The target was Armadillo repeat-containing protein 8 from Rhabditida, possibly a single domain of it, and the binder was a nanobody. All structures and binding outcomes here were computed, and none was tested by experiment.

Target sequence: MPQTLQASAGALQNLAACQFDPSVNVRACVRTEKGLPVLVELLRLHDDKVVCAVTTALRNLSLDQRNRELIGKYAMKDLVAKLPQAGQGCRDPSVSDATVGAVLGILFETVRHSADFTRNIHECGGTERLRSLASSYPVYSGRICKYASQVLWILV

Starting nanobody: QVQLVESGGGLVQAGGSLRLSCAASGSILEILAMGWYRQAPGKQREVVATSNINGRTKYADSVKGRFTISRDNDKNTVDLQMNNLKPEDTADYYCRALALVSGDDLEDYWGQGTQVTVSS

Co-folded model of the target and the binder:
């Protein structure tokens, strides 16, 4: 546990402090150090600043086909879990709009490139969460609701 | 800018068929989904059928088995084959597209509509 958290903090620091092409550095870090399991562990933290940085990094990683495959395999359940539960009328105060937006971006990049992610996202409960999010105005901003609706249209 | 042009509407007897077509043109990086909506007098606009870039289709319950949506990504067109038409299908039919235009600009576009009238 402590060693995993320590490695996760190191990976997060690199992602958060990147002043140059972040997609190149994060991609190299993930592959060289097998860092995707570390990033997935960071998604489970109760600190949204960390979670937001990690989801933003995963959004950038999703621009690469190989990384989309790894994200689908290892991270999709935890990413979908950041979206509000279906049938709630309330937002999760522990998850920021920026984190939700980054998750929507990851879902967009995966589903627009391959239908294989559609089943994965559905099995994680993502379709129902997206439906709820798309109709959640004004609890979530119009921008978030619109984006969720757009992702849902591609997904279903 | 993206323009959607519908065609194929008109008057048809109940039990008959029509084929609607919609062509997207303009500065388009990618069309992620296209579909057909309709609005009858005094009713809200409703989805009829959609088709996304992955080939998935969805139909309103009221048209399942009678309508077929098909998409030609090379021509950026979407067609709606409407069979066994009923007077309840009378409406203005609108084409909708979700398109990536430039950079990260993901936008919804609507056509001007085409009238379908199904007589008894």
């Amino acid at each position: 546990m402590p060693q995993t958290l320590q490695a996760s903090a190191g990976a997060l620091q690199n992602l958060a402090a990147c002043q140059f092409d972040p997609s190149v550095n994060v991609r190299a870090c993930v592959r060289t150090e097998k860092g995707l399991p570390v990033l997935v562990e960071l998604l489970r933290l109760h600190d949204d600043k960390v979670v937001c940085a990690v989801t933003t990094a995963l959004r950038n990683l999703s621009l690469d086909q190989r990384n989309r495959e790894l994200i689908g395999k290892y991270a999709m359940k935890d990413l979908v879990a950041k979206l509000p539960q279906a049938g709630q009328g309330c937002r999760d105060p522990s998850v920021s709009d920026a984190t939700v937006g980054a998750v929507l971006g990851i879902l967009f990049e995966t589903v627009r490139h391959s239908a294989d992610f559609t089943r994965n996202i559905h099995e994680c409960g993502g379709t129902e969460r997206l439906r709820s999010l798309a109709s959640s105005y004004p609890v979530y901003s119009g921008r978030i609701c619109k984006y969720a609706s757009q992702v849902l249209w591609i997904l279903v | 800018q993206v323009q959607l042009v519908e065609s194929g509407g008109g008057l048809v007897q109940a039990g008959g068929s029509l084929r609607l077509s919609c062509a997207a043109s303009g500065s388009i990086l990618e069309i992620l989904a296209m579909g057909w909506y309709r609005q009858a007098p005094g009713k809200q606009r409703e989805v009829v059928a959609t088709s996304n870039i992955n080939g998935r289709t969805k139909y309103a319950d009221s048209v399942k088995g009678r309508f077929t949506i098909s998409r030609d990504n090379d021509k950026n067109t979407v067609d709606l084959q409407m069979n066994n038409l009923k007077p309840e299908d009378t409406a203005d039919y609108y084409c909708r597209a979700l398109a990536l235009v430039s950079g990260d600009d993901l936008e919804d576009y609507w056509g001007q509509g085409t009238q379908v009238t199904v007589s008894s």

The nanobody, numbered sequentially along its chain, sat against a largely helical surface. Its Ala33, Thr50, Arg96 and Leu98 gathered around target Trp153, while Leu32, Leu98 and Leu106 together covered target Phe108, Gln150 and Ile154. In CDR2, Asn52 and Asn54 hydrogen-bonded to the target backbone, and Lys58 lay near the like charge of target Arg131. Binder Glu30 and Glu107 formed salt bridges with target Arg112 and Lys146, respectively.

## Design 1: R56K/L100V

The predicted consequence of R56K/L100V was essentially preserved binding. In CDR2, Arg56 had only grazed the target, whereas Lys56 hydrogen-bonded to the backbone of target Leu155 and packed against Val156. In CDR3, Val100 remained as marginal as Leu100. The new contacts brought no net benefit, and neither substitution was kept.

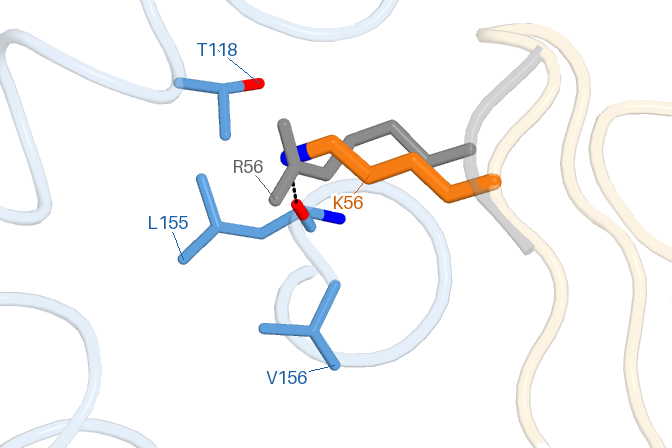
R56K near target Thr118, Leu155 and Val156, with the old side chain gray, the new one orange and target residues blue. Only one of the repeated predictions is pictured each time, with dashes for its possible hydrogen bonds; some don't hold up in repeat predictions, and the text doesn't count them.

## Design 2: D108Y

D108Y seemed to enhance predicted affinity greatly. Asp108 in CDR3 had scarcely reached target Gln150 and Trp153. Tyr108 packed against both and hydrogen-bonded to Ser149 and to the backbone of Ser149 and Gln150. A large ring with a polar tip probably suited this mix of packing surface and polar groups. This became the working design.

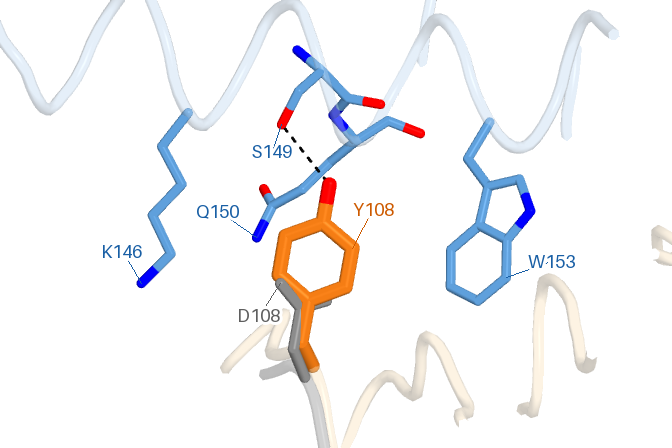
D108Y beside target Lys146, Ser149, Gln150 and Trp153.

## Design 3: L98E/Y108D

L98E/Y108D was flagged for a large drop in predicted affinity. No reliable binding arrangement emerged. Reverting to Asp108 removed the tyrosine, but the starting nanobody had docked with that aspartate. This implicated Glu98, which put a charge where CDR3 leucine had packed against target Gln150, Trp153 and Ile154.

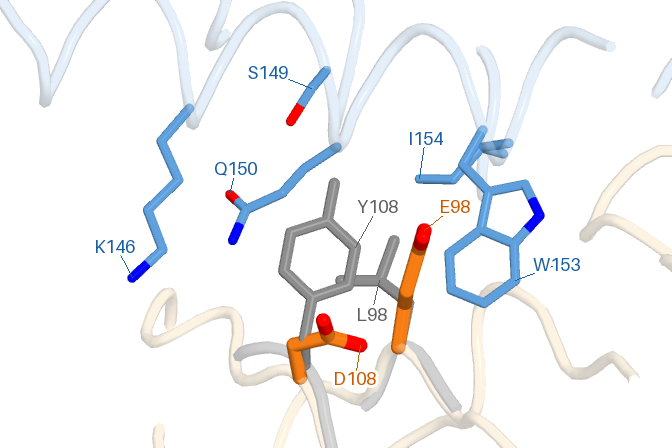
L98E/Y108D laid onto the earlier pose, with target Lys146, Ser149, Gln150, Trp153 and Ile154.

## Design 4: A33K/N54L

Versus the working design, A33K/N54L was predicted to bind far worse. The complex could not be modelled with confidence. Ala33 in CDR1 had rested on target Trp153, where a long, charged lysine might not fit. Leu54 could not reproduce the asparagine's hydrogen bonds to the backbone of target Val111 and Ala115. This pair alone could not assign the blame.

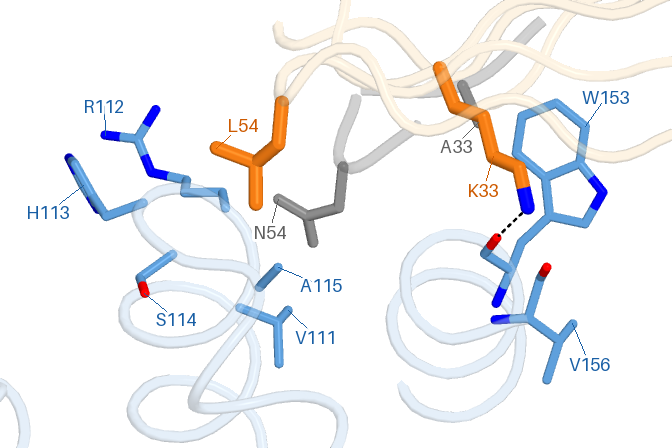
A33K/N54L with target Val111, Ser114, Ala115, Trp153 and nearby residues.

## Design 5: L100F

The modelled binding outcome for L100F was a heavy loss. Leu100 had brushed target Arg112, and Phe100 instead packed on target Phe108. However, binder Leu106 lost its backbone hydrogen bond to Gln150, and binder Tyr108 lost its bond to the Ser149 backbone. The bulky ring may have displaced the rest of CDR3.

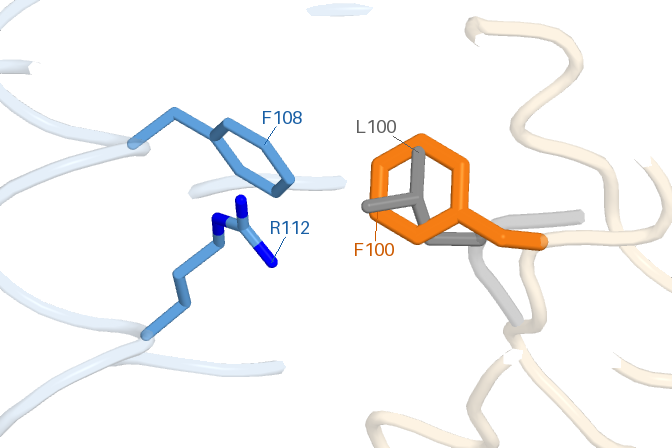
L100F near target Phe108 and Arg112.

## Design 6: N54L

N54L on its own left predicted binding about level and was not kept. Leu54 traded the asparagine's hydrogen bonds for packing on target Ser114 and Ala115, while binder Tyr108 gained contact with Lys146. Those bonds therefore looked dispensable, pointing to A33K as the main problem in design 4.

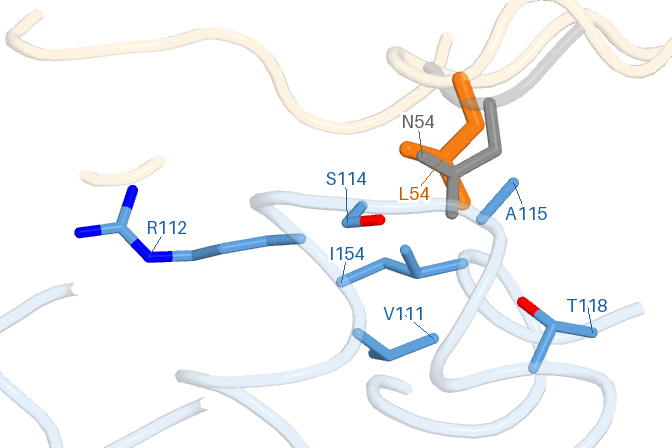
N54L with target Val111, Ser114, Ala115 and nearby residues.

## Design 7: L98F

L98F appeared to diminish predicted affinity sharply. The nanobody no longer had a credible placement. Phenylalanine kept the position hydrophobic, but its broad, rigid ring may have been too large for the space leucine filled among target Gln150, Trp153 and Ile154.

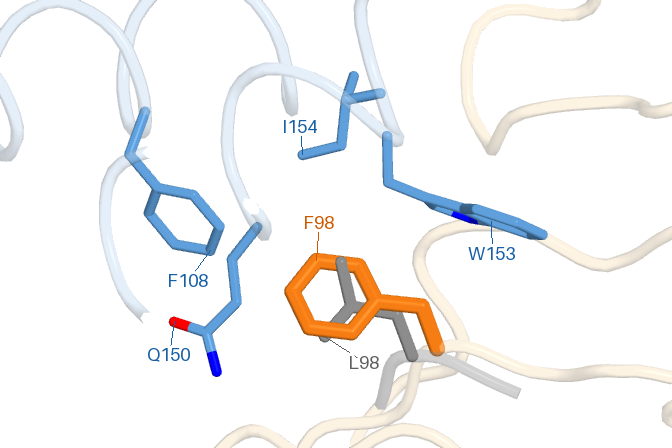
L98F among target Phe108, Gln150, Trp153 and Ile154.

## Design 8: L106D

L106D registered a steep fall in computed affinity. Its docking was uncertain. Leu106 in CDR3 had packed on target Phe108 and Gln150, with a backbone hydrogen bond to the latter. A short, charged aspartate was probably poor cover for that aromatic ring.

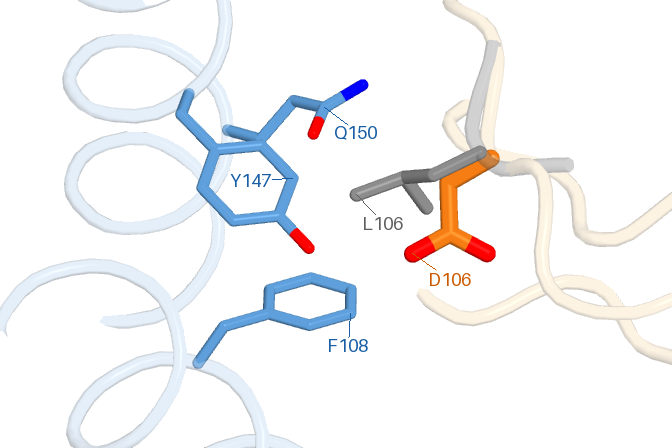
L106D near target Phe108, Tyr147 and Gln150.

## Design 9: R56F/E107I

Compared with the working design, R56F/E107I was expected to bind much worse. It yielded no dependable complex. Arg56 had made only glancing contact, while Glu107 had paired with target Lys146, which isoleucine could not do. Losing that salt bridge was a plausible cause, though the new phenylalanine could also have interfered.

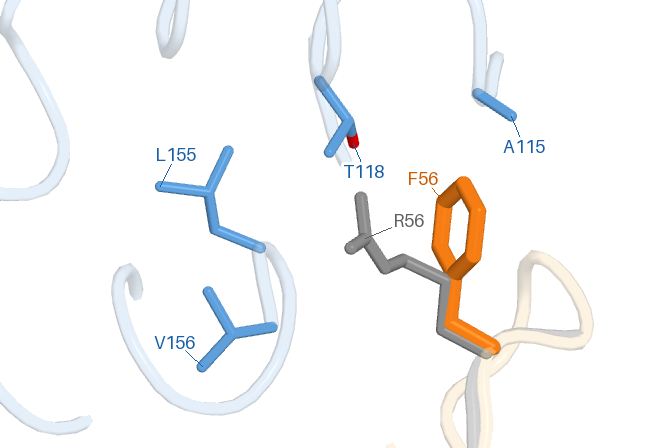
R56F near target Ala115, Thr118, Leu155 and Val156.

## Design 10: R96K/L106T

For R96K/L106T, the predicted result was a large loss. In CDR3, Lys96 still packed on target Trp153, as arginine had. Thr106 retained contact with target Phe108 and hydrogen-bonded to Gln150, but lacked leucine's packing and backbone bond there. Either substitution could have been responsible.

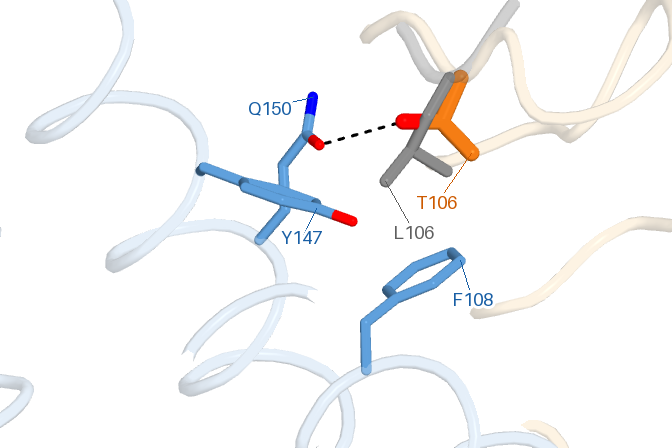
L106T near target Phe108, Tyr147 and Gln150.

## Design 11: L106R

The consequence of L106R was greatly weakened binding in the model. Arg106 kept leucine's contacts, reached target Tyr147 and added a hydrogen bond to Gln150. The contacts did not explain the decline, although placing charge against target Phe108 may have been costly, as with aspartate.

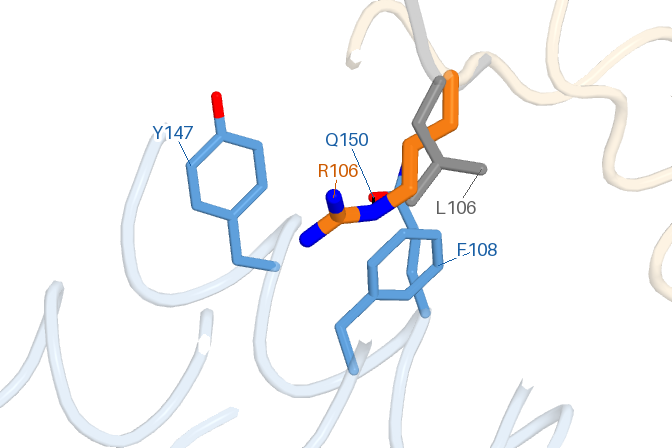
L106R near target Phe108, Tyr147 and Gln150.

## Design 12: N54R/E107D

N54R/E107D seemed to enhance predicted affinity by a clear margin. Arg54 packed on target Ala115 without the asparagine's hydrogen bonds, and the shorter Asp107 preserved the salt bridge to target Lys146. Binder Asn52 gained a bond to the Trp153 backbone and Tyr108 packed on Lys146, although Leu106 lost its backbone bond to Gln150. The interface may have settled into a better fit, but neither substitution could be credited alone. Both joined D108Y in the working design.

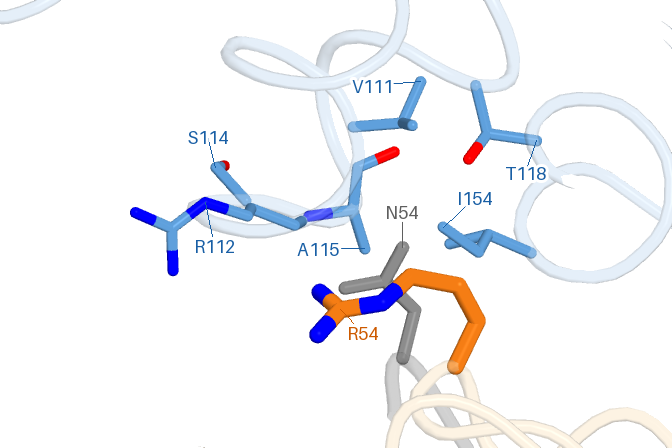
N54R with target Val111, Ser114, Ala115 and nearby residues.

## Design 13: L32R/R96Y

L32R/R96Y was marked as far lower in predicted affinity. No convincing pose was found. Arg32 introduced charge where CDR1 leucine had covered target Phe108 and Ile154, and Tyr96 replaced the arginine lying against target Trp153. Either could have disrupted the central packing.

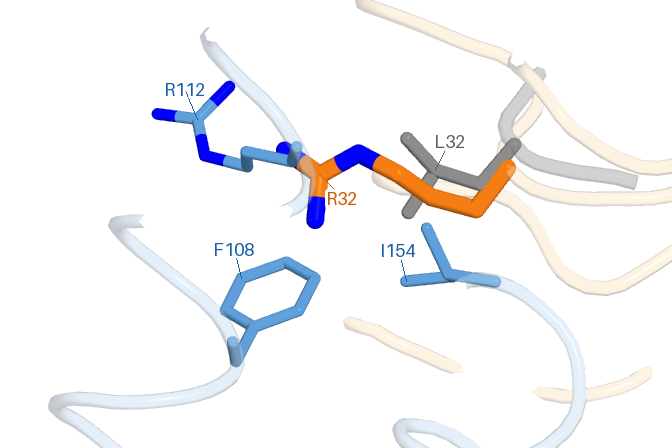
L32R laid onto the earlier pose, with target Phe108, Arg112 and Ile154.

## Design 14: L32I

Against the working design, L32I was modelled to bind far worse. Ile32 still touched target Phe108 and Ile154, but binder Leu98 lost its packing on Ile154, and Asn52 its bond to the Trp153 backbone. Moving the side-chain branch closer to the backbone apparently unsettled neighbouring contacts.

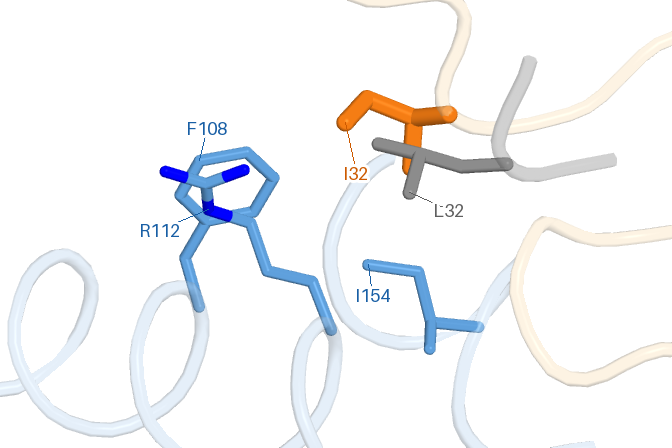
L32I near target Phe108, Arg112 and Ile154.

## Design 15: K58R/L98I

The computed outcome for K58R/L98I was a major loss. The binding geometry was left unresolved. Arg58 retained a positive charge at the position near target Arg131, while Ile98 reshaped the leucine that had met Trp153 and Ile154. Earlier results at position 98 made isoleucine a suspect, but its effect was not isolated.

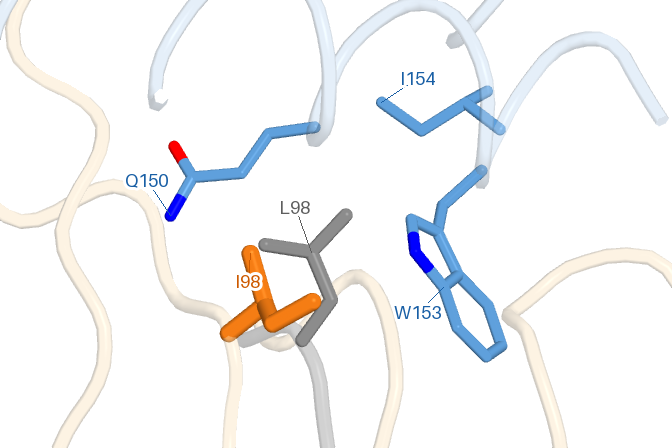
L98I among target Gln150, Trp153 and Ile154.

## Design 16: R96K/D107M

R96K/D107M led to much weaker predicted binding. Lys96 stayed on target Trp153, but Met107 gave up the Lys146 salt bridge and only skimmed Gln150. Binder Tyr108 also lost its packing on Lys146 and its bond to the Ser149 backbone. The missing acid offered an explanation, though R96K had appeared in another large loss and could have contributed.

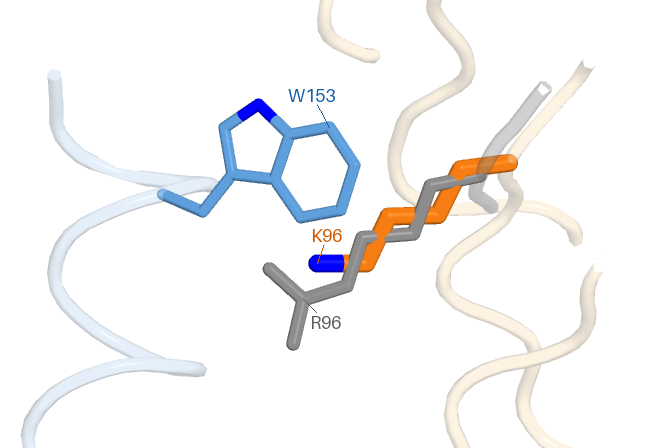
R96K against target Trp153.

## The resulting nanobody

The best was design 12, carrying N54R/E107D/D108Y. It had a confidently modelled interface and was predicted to bind far better than the start.

Final nanobody: QVQLVESGGGLVQAGGSLRLSCAASGSILEILAMGWYRQAPGKQREVVATSNIRGRTKYADSVKGRFTISRDNDKNTVDLQMNNLKPEDTADYYCRALALVSGDDLDYYWGQGTQVTVSS

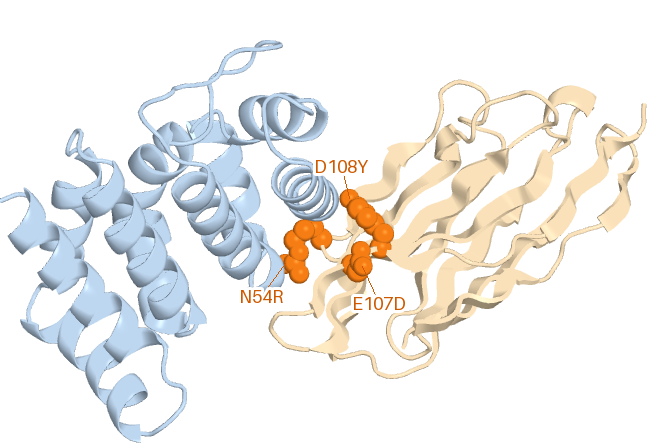
The whole final complex, with the target pale blue, the binder pale orange and side chains differing from the start as orange spheres.

## What the target favored

The predictions favored close packing around target Phe108, Gln150, Trp153 and Ile154, carried by binder leucines 32, 98 and 106. Tyrosine at binder position 108 gave the clearest single gain, combining ring packing with hydrogen bonds around target Ser149 and Gln150. An acid at binder position 107, facing target Lys146, and small Ala33 and Arg96 against Trp153 looked worth retaining, although that evidence came from paired substitutions. Binder position 54 was permissive, accepting asparagine, leucine or arginine.

The predictions argued against charge or altered shape at the three leucines, lysine at position 33 and a bulky ring at position 100. Added contacts did not by themselves signal better predicted binding, so the safer course was to extend the interface while preserving its central fit.